Engineer: The target is the toxin-antitoxin biofilm protein TabA, from Gammaproteobacteria.

Target sequence: MIYGHIANKDDAFLPPPVKKALHFLRNTDLLKLNAGEVEIVGREIYAQIIDMQTKDKDLCPLESHRRYIDIQYLASGREKIGFAPDLGTAQPLKSHLPARDIIFYQSVEHEGIIEMTPGSYAMFFPYDIHRPGINFEENVPLDIRKVVVKVDINLLNFI

Starting minibinder sequence: GFTHLDLSQIRYTKAEQREFRRIMKALEEEDTEEDLDEFEAFWERAEARALAELAEEEARRRRQ

Structure prediction before any mutation:
Amino acid sequence: MIYGHIANKDDAFLPPPVKKALHFLRNTDLLKLNAGEVEIVGREIYAQIIDMQTKDKDLCPLESHRRYIDIQYLASGREKIGFAPDLGTAQPLKSHLPARDIIFYQSVEHEGIIEMTPGSYAMFFPYDIHRPGINFEENVPLDIRKVVVKVDINLLNFI
Amino acid sequence: GFTHLDLSQIRYTKAEQREFRRIMKALEEEDTEEDLDEFEAFWERAEARALAELAEEEARRRRQ
Repeated sequence: MIYGHIANKDDAFLPPPVKKALHFLRNTDLLKLNAGEVEIVGREIYAQIIDMQTKDKDLCPLESHRRYIDIQYLASGREKIGFAPDLGTAQPLKSHLPARDIIFYQSVEHEGIIEMTPGSYAMFFPYDIHRPGINFEENVPLDIRKVVVKVDINLLNFI
Repeated sequence: GFTHLDLSQIRYTKAEQREFRRIMKALEEEDTEEDLDEFEAFWERAEARALAELAEEEARRRRQ
């Protein structure tokens, strides 16, 4: 899992497909796009432009992916994202692989929390459990625009 | 548009918030196959409602 900000351009160490995703986020006027899907490199790298409202933590499901890296970027608003590594101890609810590339979890131990403000990004690799969309302030739902760039893990040559 | 919405991407109605909390509390106590089926049915219904609303919004914008 990587937590960063788009204003920091010191990203030369990242894999080329991930850098391509960050280049898209940095050079696109994301607030002027319609909500929906945008293909960057076919279905190997694509973006979801999402208008949603944050929720109380107990309304936010825990999830992970197996095929795609999840690069979650906040274009407007504020949210919190919970995270934990999947060490095989979390109880999966049910697998929706391969059709939807998602697994939900009932609970996770030692959940960390990151704060997302405009320009923040978080990268969740396969087996990074995350709980996105949490109210930044308790009991205060906010409208947000987030962009999720999906990067096919097979582009990383070493997996 | 979207063809699918993950649970995290759905704006719940107040009724959906209550239903989701009830389902997750039941799963916390016991993760029976019936409780798992209820979780999946909730996701399918909430997704279908949310996608229908998005399609109506898109159609309305195109007529303007």

Analyst: All the structures and binding effects discussed here are computed predictions, not measurements.

Engineer: The first round makes F2R/S8D, both in the binder's N-terminal loop. What happens?

Analyst: Predicted affinity stays about the same, so the starting sequence remains the working design. Binder F2 lies against target A35, G36, E37 and I50, whereas arginine finds no lasting partner. Binder D8 gives up serine's hydrogen bond to target E63 and puts a like charge beside it, but gains a backbone hydrogen bond to K55 and contact with P61. The gains and losses may cancel.

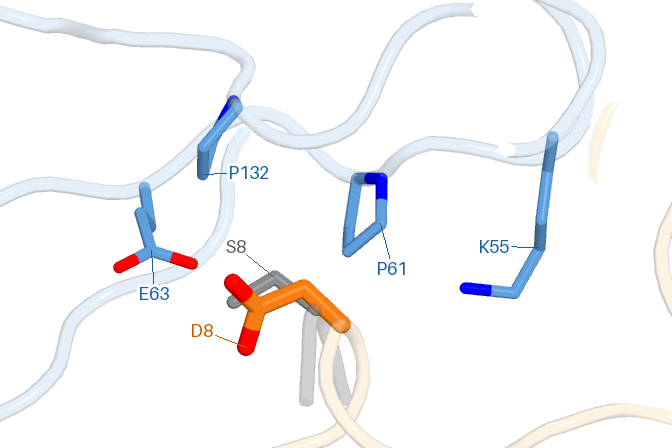
S8D near target K55, P61, E63 and P132, with the old side chain gray, the new one orange and target residues blue. Here and below, any dashes link polar atoms that lie close in one sampled model; the text goes by what most predictions agree on, which may be fewer bonds.

Engineer: What about E28V, in the binder's first helix?

Analyst: Predicted affinity decreases sharply, and the mutation is dropped. Binder E28 only grazes target Q106, and the variant cannot be placed reliably, so the contacts don't explain the loss. Valine's branched side chain is a poor helix former, which might contribute.

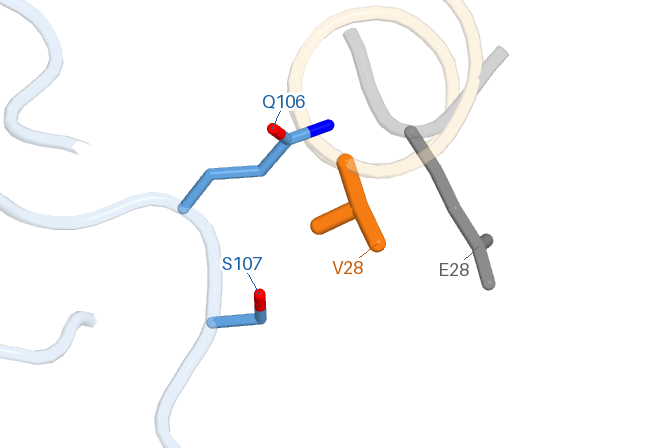
E28V laid onto the earlier design's pose, beside target Q106 and S107.

Engineer: How does D31R fare, in the loop between the binder's helices?

Analyst: It increases predicted affinity and joins the working design. The short aspartate hardly reaches target Q91. Arginine rests against Q91 and hydrogen-bonds to target Q106 and the backbone of P92, so its length and hydrogen-bond donors probably suit this polar patch. Binder E33 also gains a salt bridge with target K94, and binder Y12 a hydrogen bond to the backbone of target L59.

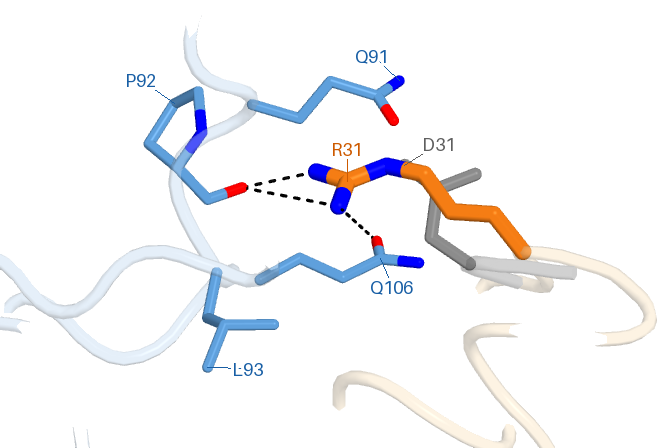
D31R with target Q91, P92, L93 and Q106.

Engineer: And F39H, in the binder's second helix?

Analyst: There is a large decrease in predicted affinity, so F39 stays. Its ring sits against target L93 and F104, while the histidine variant has no dependable pose. A smaller, more polar ring is probably a poor match for those two hydrophobic side chains.

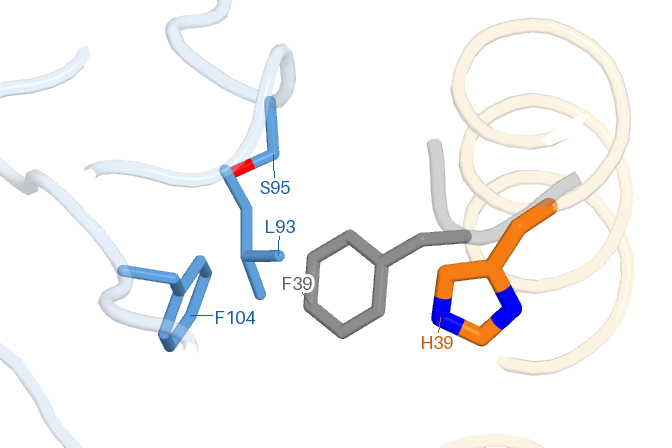
F39H laid onto the earlier design's pose, near target L93, S95 and F104.

Engineer: What does L5Q/D6M do in the N-terminal loop?

Analyst: Predicted affinity decreases, and the pair is set aside. Replacing binder D6 removes a negative charge near target E63, but also its packing against I102. Both new side chains only brush the target, and binder F2 loses contact with target A35 and I50. The loop seems less well seated, though neither mutation can be blamed alone.

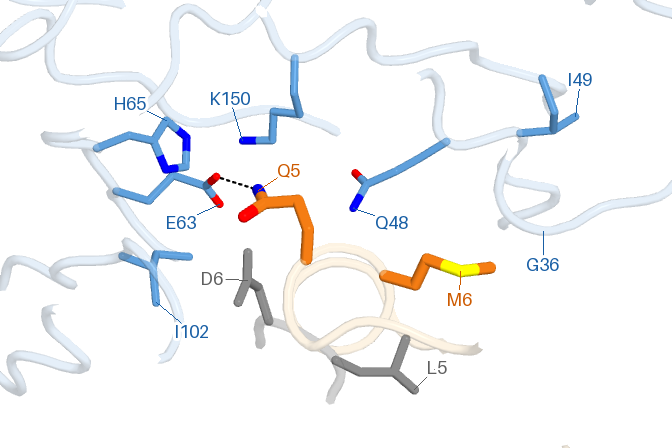
L5Q/D6M with the old binder laid onto the new pose, near target Q48, E63, I102 and K150.

Engineer: Suppose that loop takes F2Y/H4Y instead.

Analyst: Predicted affinity hardly moves, and neither is kept. Binder Y2 loses the phenylalanine's contacts with target A35, G36 and I50, while Y4 leans on target R100 as histidine does. Binder S8 picks up contacts with target K55 and P61, which may compensate.

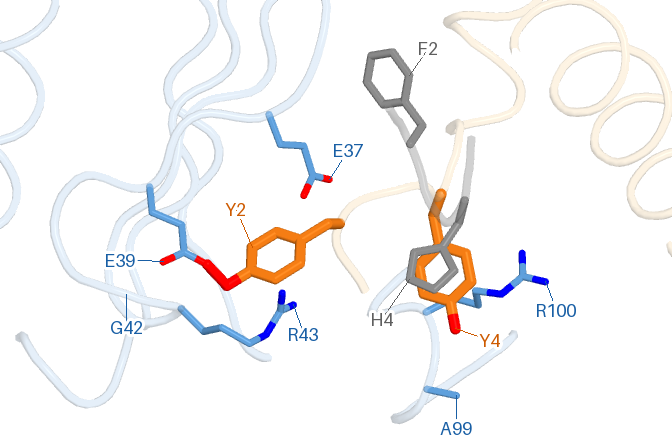
F2Y/H4Y with the old binder laid onto the new pose, near target E37, R43 and R100.

Engineer: What comes of Q17F, in the first helix?

Analyst: A steep decrease in predicted affinity, so the working design retains Q17. That glutamine lies against target L59. A hydrophobic ring might seem a natural partner for leucine, yet the variant yields no trustworthy pose. The rigid ring may be too bulky for the space.

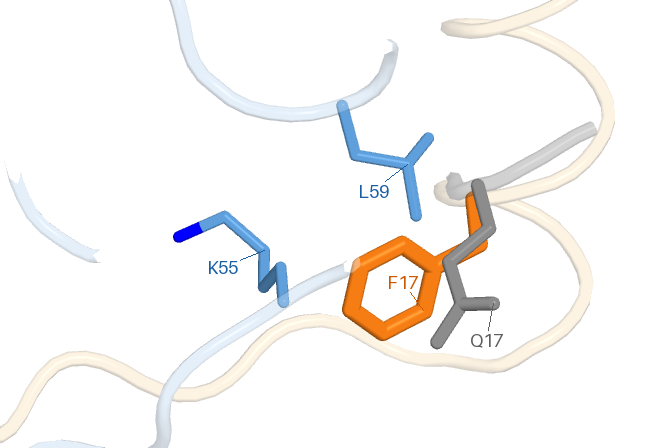
Q17F laid onto the earlier design's pose, beside target K55 and L59.

Engineer: The next round is R11N, in the loop leading into the first helix.

Analyst: Predicted affinity increases, and R11N is carried forward with D31R. Binder R11 touches and hydrogen-bonds to target Q53. Asparagine bonds to the backbone of Q53 and nestles against target M52, suggesting that a short polar side chain fits closer to the target's main chain. Farther away, binder G1 gains a backbone-to-backbone hydrogen bond with target E37.

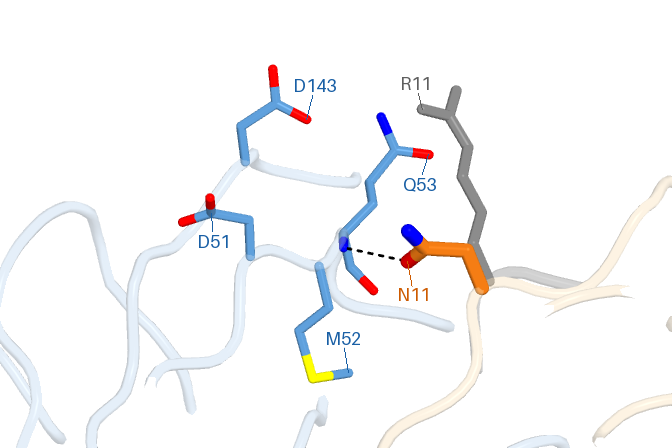
R11N with target D51, M52, Q53 and D143.

Engineer: Does L27I, in the first helix, change anything?

Analyst: Predicted affinity is essentially unchanged, and L27 stays. Both isomers touch target L93. Isoleucine trades a backbone hydrogen bond to target Q106 for packing against that residue, apparently an even exchange.

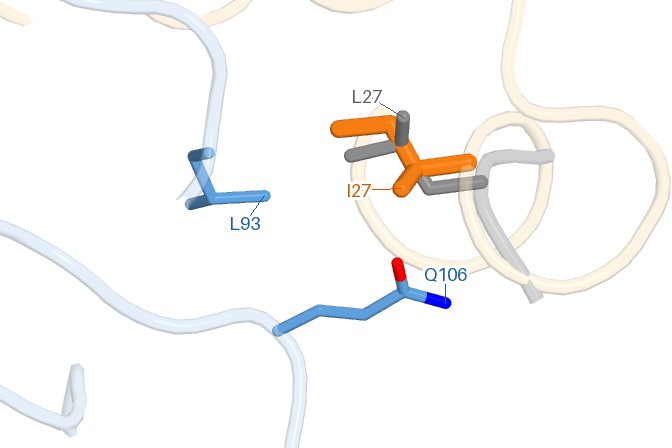
L27I beside target L93 and Q106.

Engineer: And Y12F, just ahead of that helix?

Analyst: It leaves predicted affinity about level and is not adopted. Phenylalanine still lies against target K55 but loses tyrosine's contact with target L59 and the hydrogen bond to its backbone. The hydroxyl seems to add little, perhaps because water satisfies those groups almost as well.

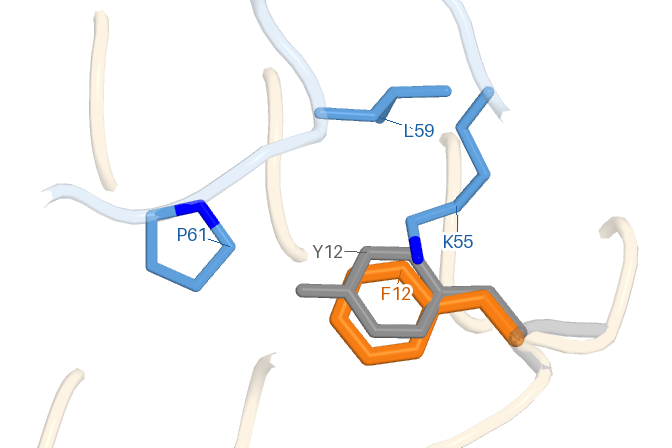
Y12F with target K55, L59 and P61.

Engineer: How about L7M, in the middle of the N-terminal loop?

Analyst: Here predicted affinity decreases, so leucine is retained. Either side chain contacts target P61 and F104, but with methionine, binder Y12 loses its hold on target L59. Since Y12F sheds those contacts harmlessly, the likelier cause is that flexible methionine fills this hydrophobic site less snugly than branched leucine.

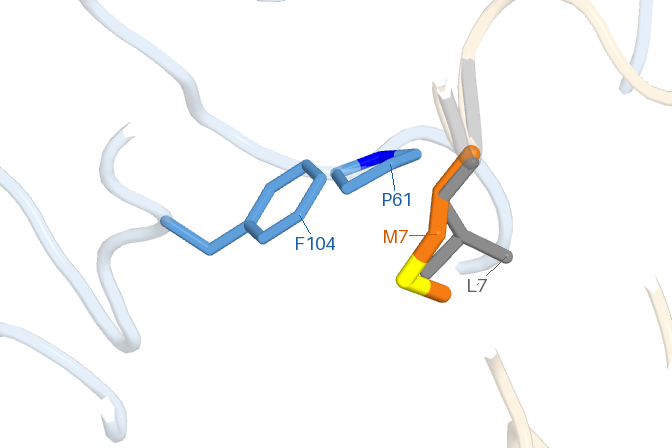
L7M against target P61 and F104.

Engineer: What is the result of E40H, in the second helix?

Analyst: No real change in predicted affinity, and the working design stands. Binder E40 touches target K94 and H96 and forms a salt bridge with K94. Histidine keeps only H96, adding a hydrogen bond to it, and binder E33 also loses its bridge to K94. Those charge pairs appear replaceable.

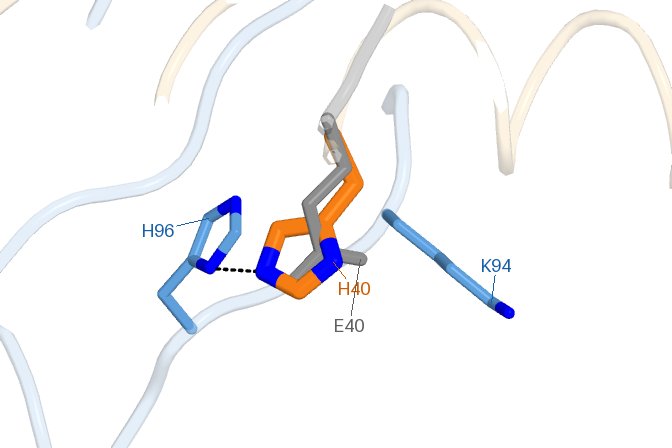
E40H beside target K94 and H96.

Engineer: In the same helix, what about E40A/W43Y?

Analyst: The pair increases predicted affinity, and both enter the working design. Binder A40 gives up the salt bridge and scarcely reaches target K94 or H96. Binder Y43 keeps tryptophan's packing with target H96, I102 and F104, but not R100. Elsewhere, binder F2 gains contact with target I49 and binder T3 with target E37 and R43, while binder L5 and D6 lose their bonds to R100. The loop may settle more favorably, but the credit can't be assigned to either mutation.

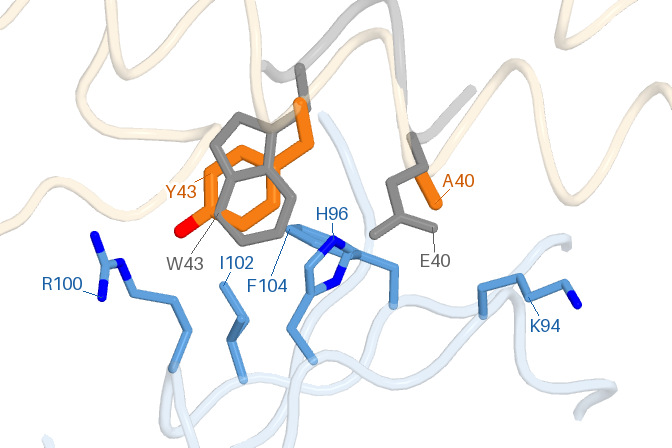
E40A/W43Y with target K94, H96, R100, I102 and F104.

Engineer: How does L36M do, earlier in that helix?

Analyst: Predicted affinity holds steady, so L36 remains. Methionine covers target L93 and K94 just as leucine does. This spot seems less particular about side-chain shape than binder position 7.

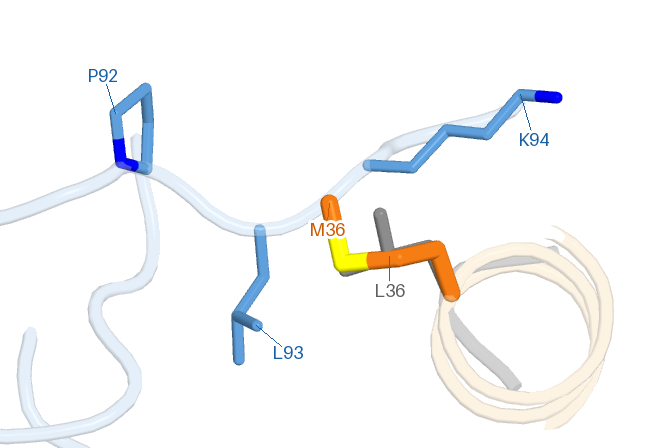
L36M near target P92, L93 and K94.

Engineer: What follows from T3N, near the binder's N terminus?

Analyst: Much the same predicted affinity, and T3 is kept. Asparagine preserves threonine's packing and hydrogen bonds with target E37 but lacks the bond to target R43. Binder H4 switches its hydrogen bond from target Y46 to R100. Either small polar residue appears to serve E37.

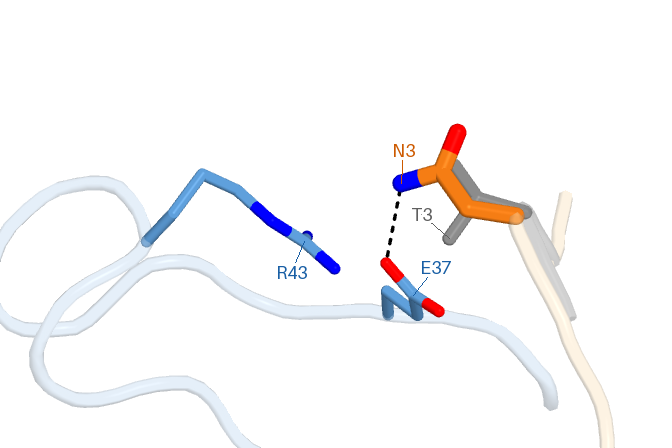
T3N beside target E37 and R43.

Engineer: E28D/Y43R puts one mutation in each helix. How does that go?

Analyst: Predicted affinity decreases greatly, and both are discarded. Neither new residue keeps a stable contact, so binder Y43's packing with target H96, I102 and F104 disappears. The pose shifts, and the N-terminal loop loses contacts too. Replacing an aromatic ring with a charged chain is a plausible cause, but E28V shows that binder position 28 is sensitive as well.

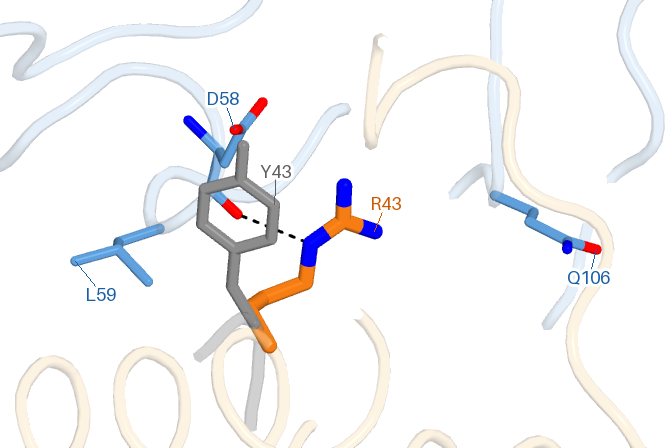
Y43R with the old binder laid onto the new pose, showing target D58, L59 and Q106.

Engineer: Back in the N-terminal loop, what does F2M/N11S give?

Analyst: Predicted affinity is about equal, so the working design is unchanged. Binder M2 touches target G36, E37 and Q48, giving up A35, I49 and I50. Binder S11 loses contact with target M52 but keeps the hydrogen bond to the Q53 backbone, consistent with a short polar residue suiting that position.

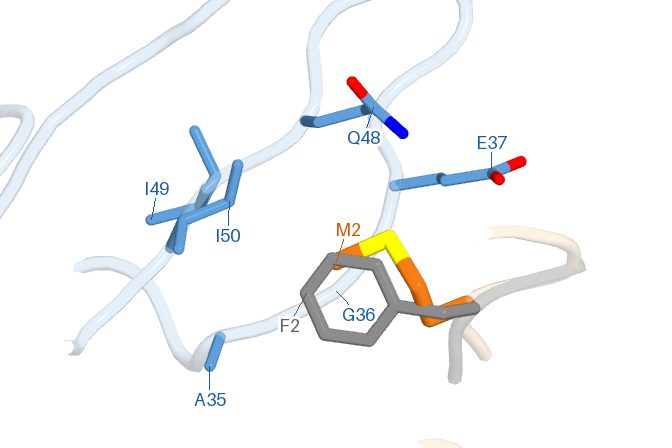
F2M with target A35, G36, E37, Q48, I49 and I50.

Engineer: And L7K/E44D, in that loop and the second helix?

Analyst: That brings a large decrease in predicted affinity, and neither is taken up. Binder K7 still lies against target P61 and F104, while binder residue 44 only skims target H96 in either form. Binder H4, S8 and I10 lose interactions with target Y46, P61 and K55, respectively. A charge on the hydrophobic patch may unsettle the loop, although this round doesn't isolate L7K.

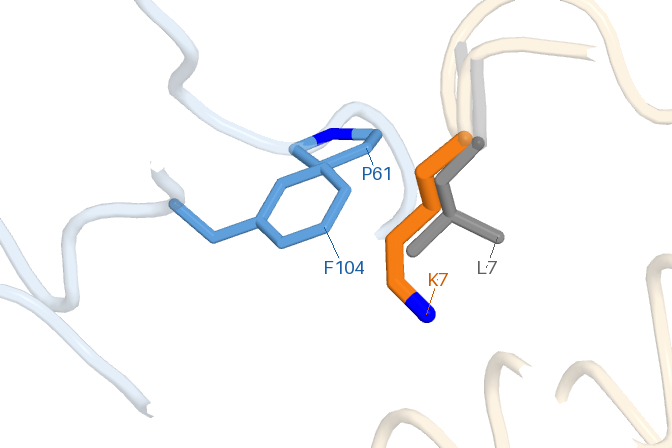
L7K against target P61 and F104.

Engineer: What about S8F/Q17K, in the N-terminal loop and first helix?

Analyst: Predicted affinity shows little change, and the pair is left out. Binder F8 extends its contacts to target M52 and K146 and makes a backbone hydrogen bond to K55, but loses serine's bond to E63. Binder K17 rests on target L59 as glutamine does, which suggests that a slender, flexible chain fits where the ring of Q17F does not.

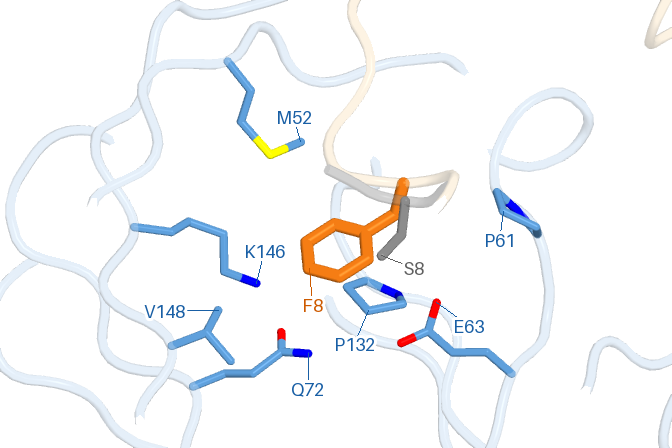
S8F among target M52, P61, E63, P132 and K146.

Engineer: Which design comes out best overall?

Analyst: The one carrying R11N/D31R/E40A/W43Y. Its predicted affinity is far higher than that of the starting design, and its interface is modelled with confidence.

Final sequence: GFTHLDLSQINYTKAEQREFRRIMKALEEERTEEDLDEFAAFYERAEARALAELAEEEARRRRQ

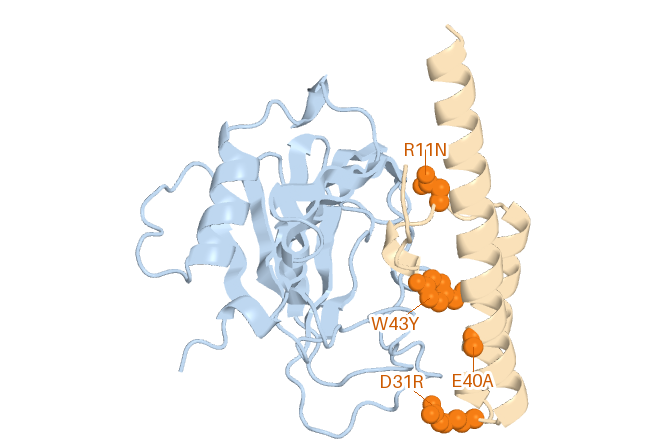
The whole final complex, with the target pale blue, the binder pale orange and the side chains of R11N/D31R/E40A/W43Y as orange spheres.

Engineer: So what does TabA want from a binder?

Analyst: The predictions favor hydrophobic cover for target P61, L93, I102 and F104, supplied by leucine at binder position 7, phenylalanine at 39 and an aromatic ring at 43, best seen as tyrosine paired with alanine at 40. Around that core they favor side chains that bond to the target's backbone: a short polar residue at binder position 11 for target Q53, and arginine at 31 for target P92. Binder F20 and R21 also contact target L59, with R21 bridging to target D56 and D58, though no round tests them.

The predictions argue against histidine at binder position 39, methionine at 7, a bulky ring at 17 and replacing E28, despite its faint contact. Positive charges at 7 or 43 also look unfavorable, though they appear only in paired mutations. Binder positions 2, 3, 8, 12, 27 and 36 tolerate the substitutions tried, with no clear gain in predicted affinity.